The binder covers a largely helical surface of an ImmA/IrrE family metallo-endopeptidase, where a stretch of aromatic and aliphatic side chains is bordered by charged and polar ones.

Target sequence: MEKCVINVLGTNYRIIPKELKNADIDGLTDNTAKEIVIRTDNVNNIGDFDFLQKKQLRHEIIHAFLSESGLQCNWQHMEQFGHDETTVDWFAIQSPKIFEVFKGLDLI

Starting minibinder, 80 residues: GMSEEEIKLYALLLAVMVDEQLTRYGNAEQAAQLVKSIFEYYFGDDESEAVQKAVELVEQYASEEEIFEALKEAFREASN

In silico complex, binder last:
Amino acid sequence: MEKCVINVLGTNYRIIPKELKNADIDGLTDNTAKEIVIRTDNVNNIGDFDFLQKKQLRHEIIHAFLSESGLQCNWQHMEQFGHDETTVDWFAIQSPKIFEVFKGLDLI
Amino acid sequence: GMSEEEIKLYALLLAVMVDEQLTRYGNAEQAAQLVKSIFEYYFGDDESEAVQKAVELVEQYASEEEIFEALKEAFREASN
């Protein structure tokens, strides 16, 4: 997997393939650095590591959208987390944009 | 109906959102309600056996992966 840049709601995020060695994670979204890190070392001998990397990257892109849209912060401040209408509308509005990023990276 | 690709993508998005509610905020009741509301919005039916199974897993703080697998089945069933 090569370094690349994606646009998340107007903010560019760098996707950084990186050996994570003994770390207990396969990827990380850092919304302050605008970076998504994806593990490149198959330390656990996963049989289809390409599948794992793609799955992890889709997961991290979703986190970037949750962060950049403000929904994650909004949940932190609201007494009624996961309010149906607000979150359902977010899901409906943002899902096509998320899927377009996935298509652009051949994740689907 | 939905393609298997669409099922996976919607299920993944919802699973990540639900898992965030569970692990960051501890809001199992609200996370379960989110699942029901998504199925009501897209399909007009939030009480199928597959949806109820996904809701039970959410209420029990099941892993994101377990919730994802249950949500795929719920989307698959609802889209038929």

All structures and outcomes described here are computed, and none has been confirmed by experiment.

At the outset, binder helix 1 lies along target I62, W75, F91 and F99, helix 2 meets the target segment from D84 to A92, and helix 4 makes polar contacts with target K55 and H59. Each round places one or more replacements in the binder and is compared with the reference, the best design up to that point.

With L13D+E20M, the binder is expected to bind far less tightly. In the starting design, L13 sits among target I62, W90, F91, S95 and I98, while E20 hydrogen-bonds to target Q72. The variant cannot be placed reliably on the target. Burying a carboxylate in such nonpolar surroundings is a likely cause, although the two replacements are not separated.

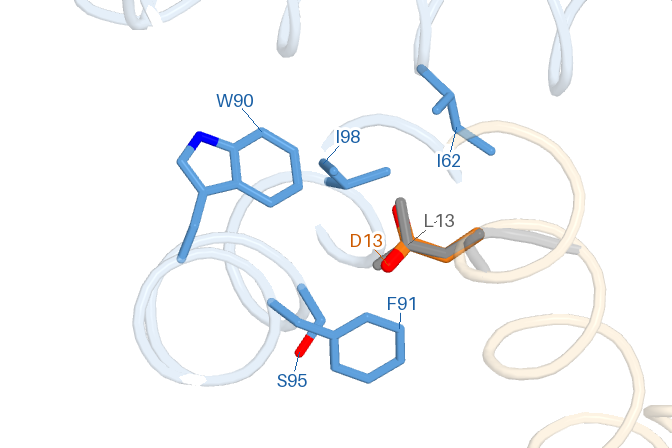
L13D is laid onto the earlier pose, with the old side chain gray, the new one orange and target I62, W90, F91, S95 and I98 blue. Each close-up shows one of several predicted models, with close polar atoms joined by dashes; only those that persist from model to model count as bonds in the text.

Were the binder to take on L9M+V16I, the predicted result would be a large improvement in binding. I16 keeps valine's contacts with target H59 and I62 and also reaches R58 and F102, suggesting that the extra carbon fills spare room. M9 stays against target F99 and I108 and exchanges F102 for K103, which also forms a salt bridge with binder E5. Both replacements enter the reference, and the credit is joint.

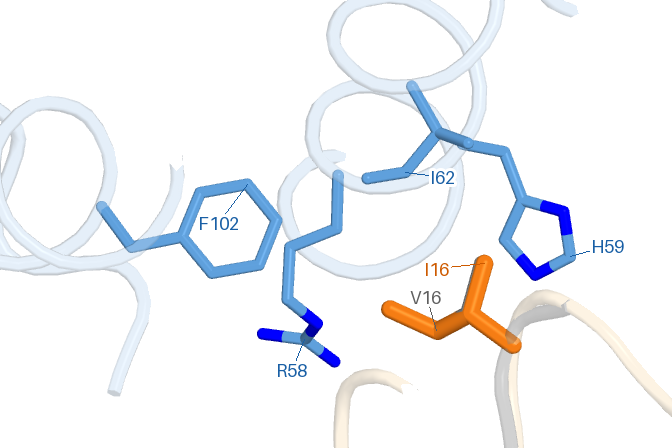
V16I is shown with target R58, H59, I62 and F102, the old binder laid onto the new pose.

The next round evaluates Y10W+L12F, which greatly hurts predicted binding. In the reference, Y10 rests on target F91 and F99, and L12 on target R58, F102 and I108. The larger side chains may crowd helix 1 off this surface, but the modelled complex is too uncertain to confirm that.

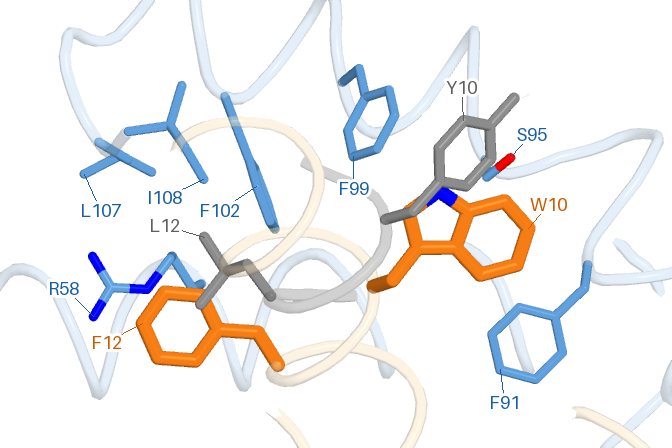
Y10W+L12F is shown with target R58, F91, F99, F102 and I108.

With L34F, tighter binding is expected. Leucine at this helix 2 position meets only target T87, whereas phenylalanine also reaches F81, G82, V88 and F91. The ring probably covers nonpolar surface that leucine leaves open. Although binder I16 loses target I62, this single replacement is a net gain and is carried forward.

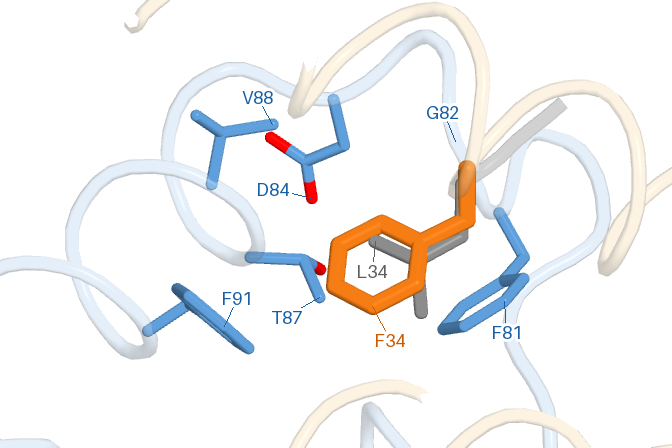
L34F is shown among target F81, G82, D84, T87, V88 and F91.

Adopting Q21M+Y42M would bring a predicted loss of binding. Binder Q21 hydrogen-bonds to the backbone of target W75, and methionine lies against W75 and F81 without reproducing that bond. M42 touches target F91, as the tyrosine does. Either the missing bond or the missing ring could be responsible, and neither replacement is kept.

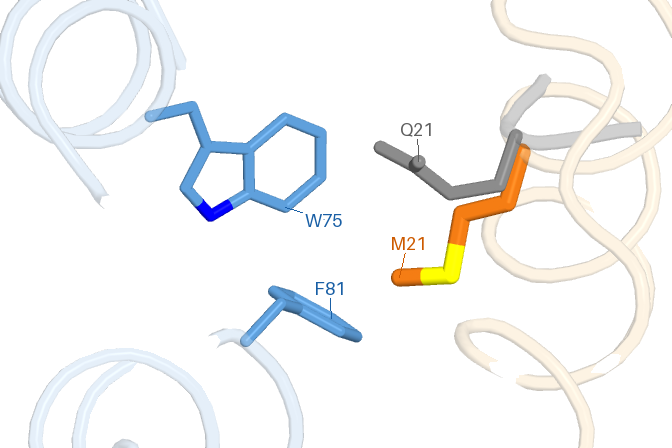
Q21M is shown beside target W75 and F81.

Binding is next computed for E5I+E65D, which hurts it severely. Binder E5 forms a salt bridge with target K103, whereas I5 finds no lasting partner. In helix 4, the shorter D65 still pairs with target K55 but no longer lies against F51. Weakened contacts at two separate edges of the interface may explain the size of the loss.

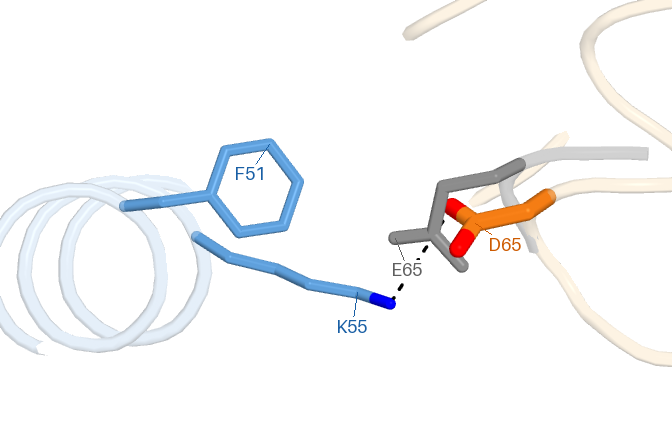
E65D is shown with target F51 and K55.

With K8F+E65D, the binder is expected to bind less tightly. K8 only grazes target I108, while F8 settles against both R58 and I108. D65 again keeps its salt bridge to target K55 and gives up F51. The added aromatic contact appears not to offset the other changes, and the reference stands.

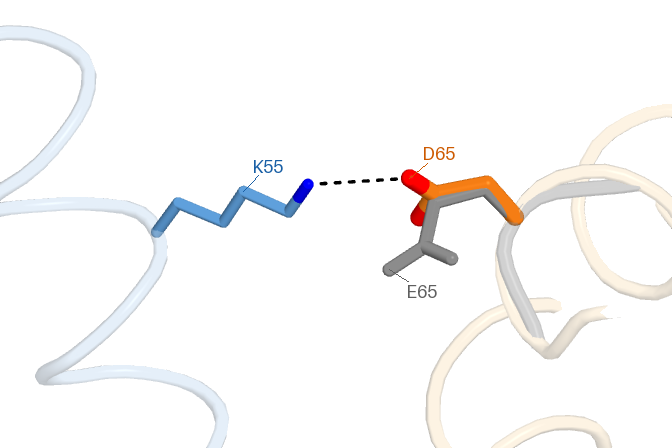
E65D is shown with target K55, the old binder laid onto the new pose.

Were the binder to acquire Q21M+S37L, the modelled result would be weaker binding. Both original side chains hydrogen-bond to the target backbone, Q21 at W75 and S37 at G82. In their place, M21 contacts target F81 and G82, and L37 contacts target H83, D84 and V88. Nonpolar contact seems a poor substitute for these bonds, in keeping with the earlier round containing Q21M.

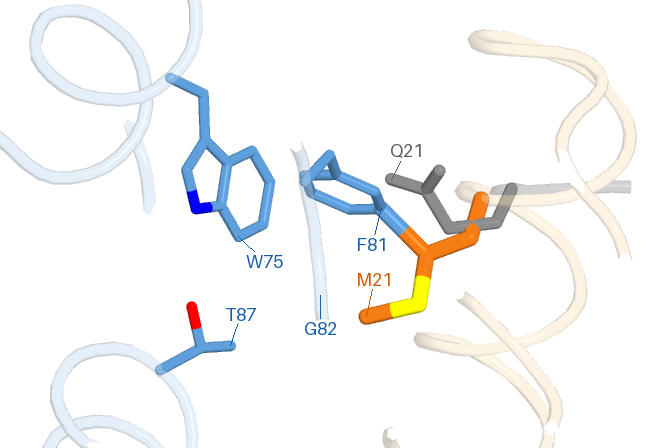
Q21M is shown with target W75, F81, G82 and T87.

Evaluation of L13M+F34L shows that the pair hurts predicted binding. M13 retains most of leucine's neighbours but loses target F99. Returning binder position 34 to leucine removes its contacts with target T87, V88 and F91. Since L34F is favorable alone, its reversal plausibly accounts for some of the loss, leaving the effect of L13M uncertain.

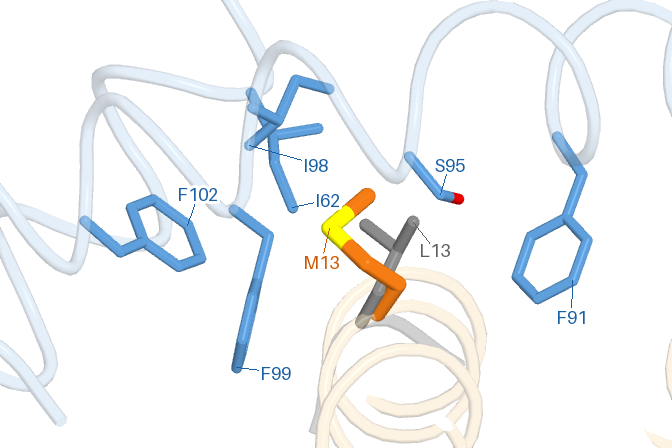
L13M is shown among target I62, F91, S95, I98, F99 and F102.

With I16S, weaker binding is expected. Isoleucine fits against target R58, H59 and F102, while serine makes only glancing contact with R58, H59 and I62. Because the replacement is made alone, it supports a need for nonpolar bulk at this point on helix 1.

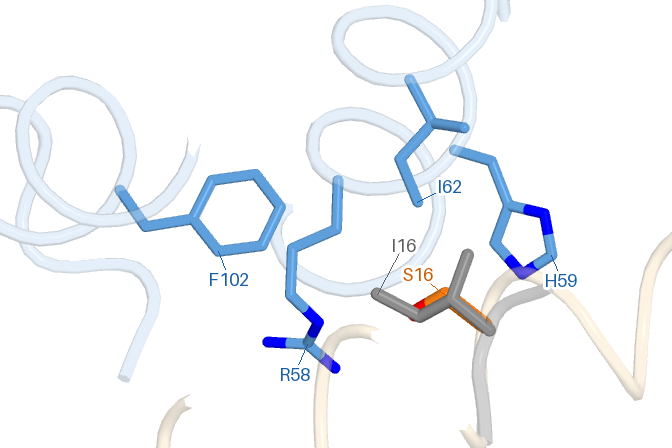
I16S is shown with target R58, H59, I62 and F102.

Taking on K8L+L13I would improve predicted binding. L8 lies on target F99, in place of lysine's marginal contact with target I108. I13 gives up target I62 but keeps F91, S95, I98 and F99. Nearby, binder M9 moves from target K103 and I108 to S95 and P96, so the gain may reflect a resettling of helix 1 around target F99. Both replacements join the reference, their separate effects unresolved.

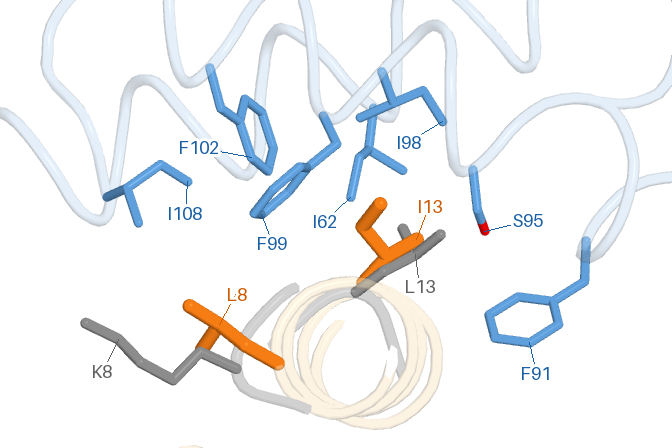
K8L+L13I is shown with target I62, F91, S95, I98, F99, F102 and I108.

The following round evaluates F34I+Y42V, which sharply reduces predicted binding. In the updated reference, F34 contacts target W75, H83, T87 and V88, of which isoleucine retains only T87. Binder Y42 rests on target V88 and A92 and hydrogen-bonds to D89 and the V88 backbone, whereas valine scarcely reaches V88. The smaller side chains seem unable to span the gap from helix 2.

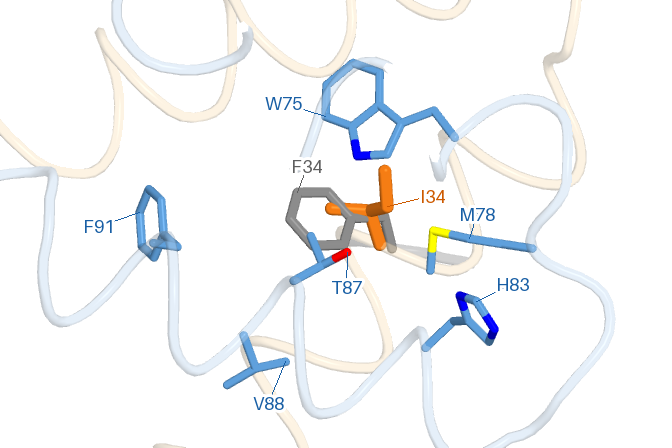
F34I is shown with target W75, M78, H83, T87, V88 and F91.

With L14F+Y42L, the binder is expected to hold the target less tightly. F14 contacts target F91 just as leucine does, gaining no new partner. L42 reaches target V88 and F91 but lacks the hydroxyl needed for tyrosine's hydrogen bonds. Their loss is a reasonable explanation, though a cost from L14F cannot be excluded.

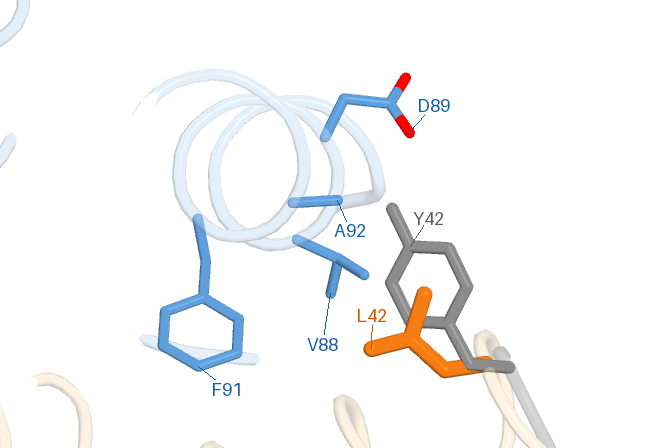
Y42L is shown with target V88, D89, F91 and A92.

Were I38A introduced, the computed result would be a loss of binding. Binder I38 leans on target F91, while alanine loses that contact and merely brushes target V88. The truncation probably leaves a gap beside an aromatic ring that binder helices 1 and 2 both engage.

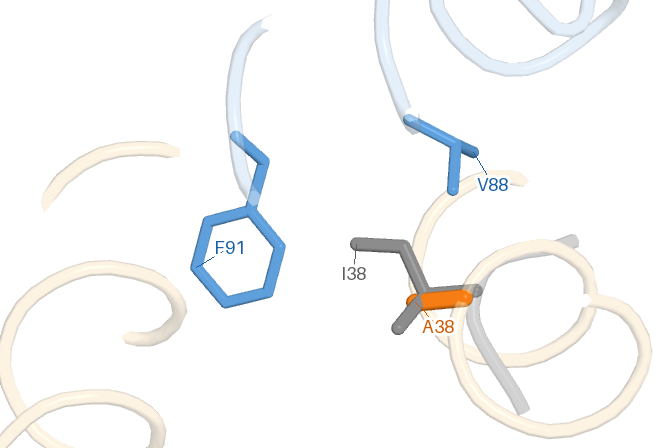
I38A is shown beside target V88 and F91.

Binding is then modelled for L8F+E65D, which weakens it greatly. F8 keeps target F99 and adds I108, but binder L12 loses target R58 and binder I13 loses target F99. D65 now lacks the salt bridge to target K55 and hardly meets F51. Every round containing E65D fares worse, suggesting that glutamate's length matters, although that replacement is never tested alone.

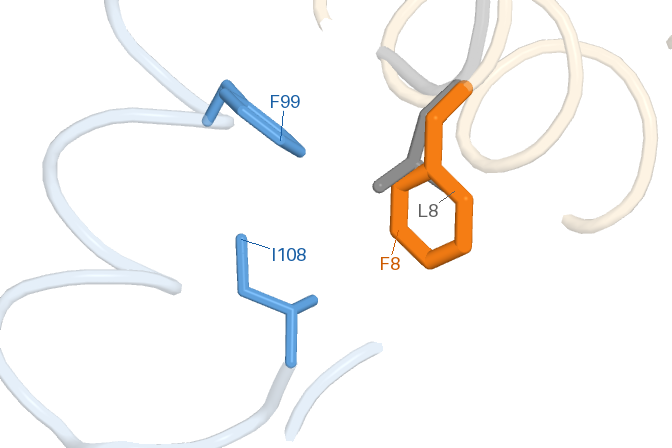
L8F is shown with target F99 and I108.

With M9L+Y41H, binding is expected to be less tight. L9 meets the same target residues as methionine, namely S95, P96 and F99. H41 keeps tyrosine's contact with target V88 and forms a hydrogen bond to target E85. These local contacts do not explain the loss, though binder E5 now approaches the like charge of target E100, which may contribute.

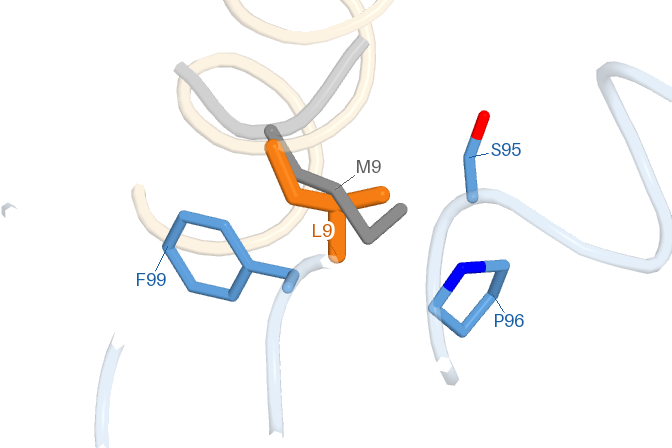
M9L is shown with target S95, P96 and F99.

The best design overall is the reference established in round 11. It carries K8L+L9M+L13I+V16I+L34F and is predicted to bind far better than the starting design, with a confidently modelled interface.

Final sequence: GMSEEEILMYALILAIMVDEQLTRYGNAEQAAQFVKSIFEYYFGDDESEAVQKAVELVEQYASEEEIFEALKEAFREASN

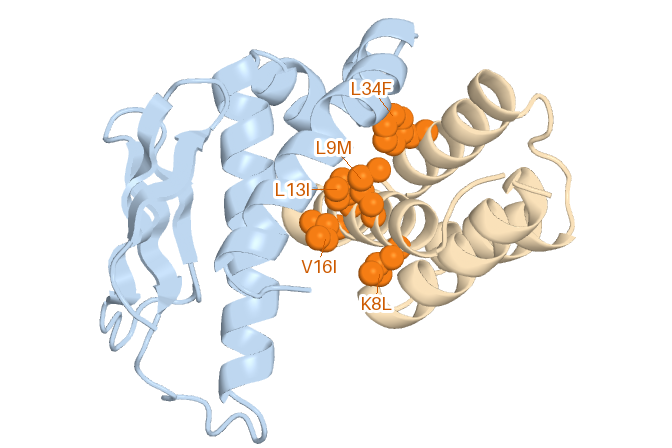
The final complex is shown with the target pale blue, the binder pale orange and the side chains of K8L+L9M+L13I+V16I+L34F as orange spheres.

Against this target, the predictions favor a closely fitted nonpolar face on binder helix 1, with L8, M9 and I13 around target F99 and I16 against target R58, H59, I62 and F102. On helix 2 they favor an aromatic ring at position 34, beside target T87 and V88, and a bulky aliphatic side chain at position 38, against target F91. Binder positions 16, 34 and 38 have the clearest support, each having been changed alone. Paired replacements suggest keeping the binder's polar contacts as well: hydrogen bonds from Q21, S37 and Y42, and salt bridges from E5 and E65 to target K103 and K55, respectively.

The predictions disfavor smaller side chains at binder positions 16, 34 and 38. On the less direct evidence of pairs, they also disfavor a negative charge at 13, enlarging 10 and 12 together, shortening E65, and trading hydrogen-bonding side chains for nonpolar ones. Added hydrophobic bulk appears useful where it fills available space and leaves the polar border engaged.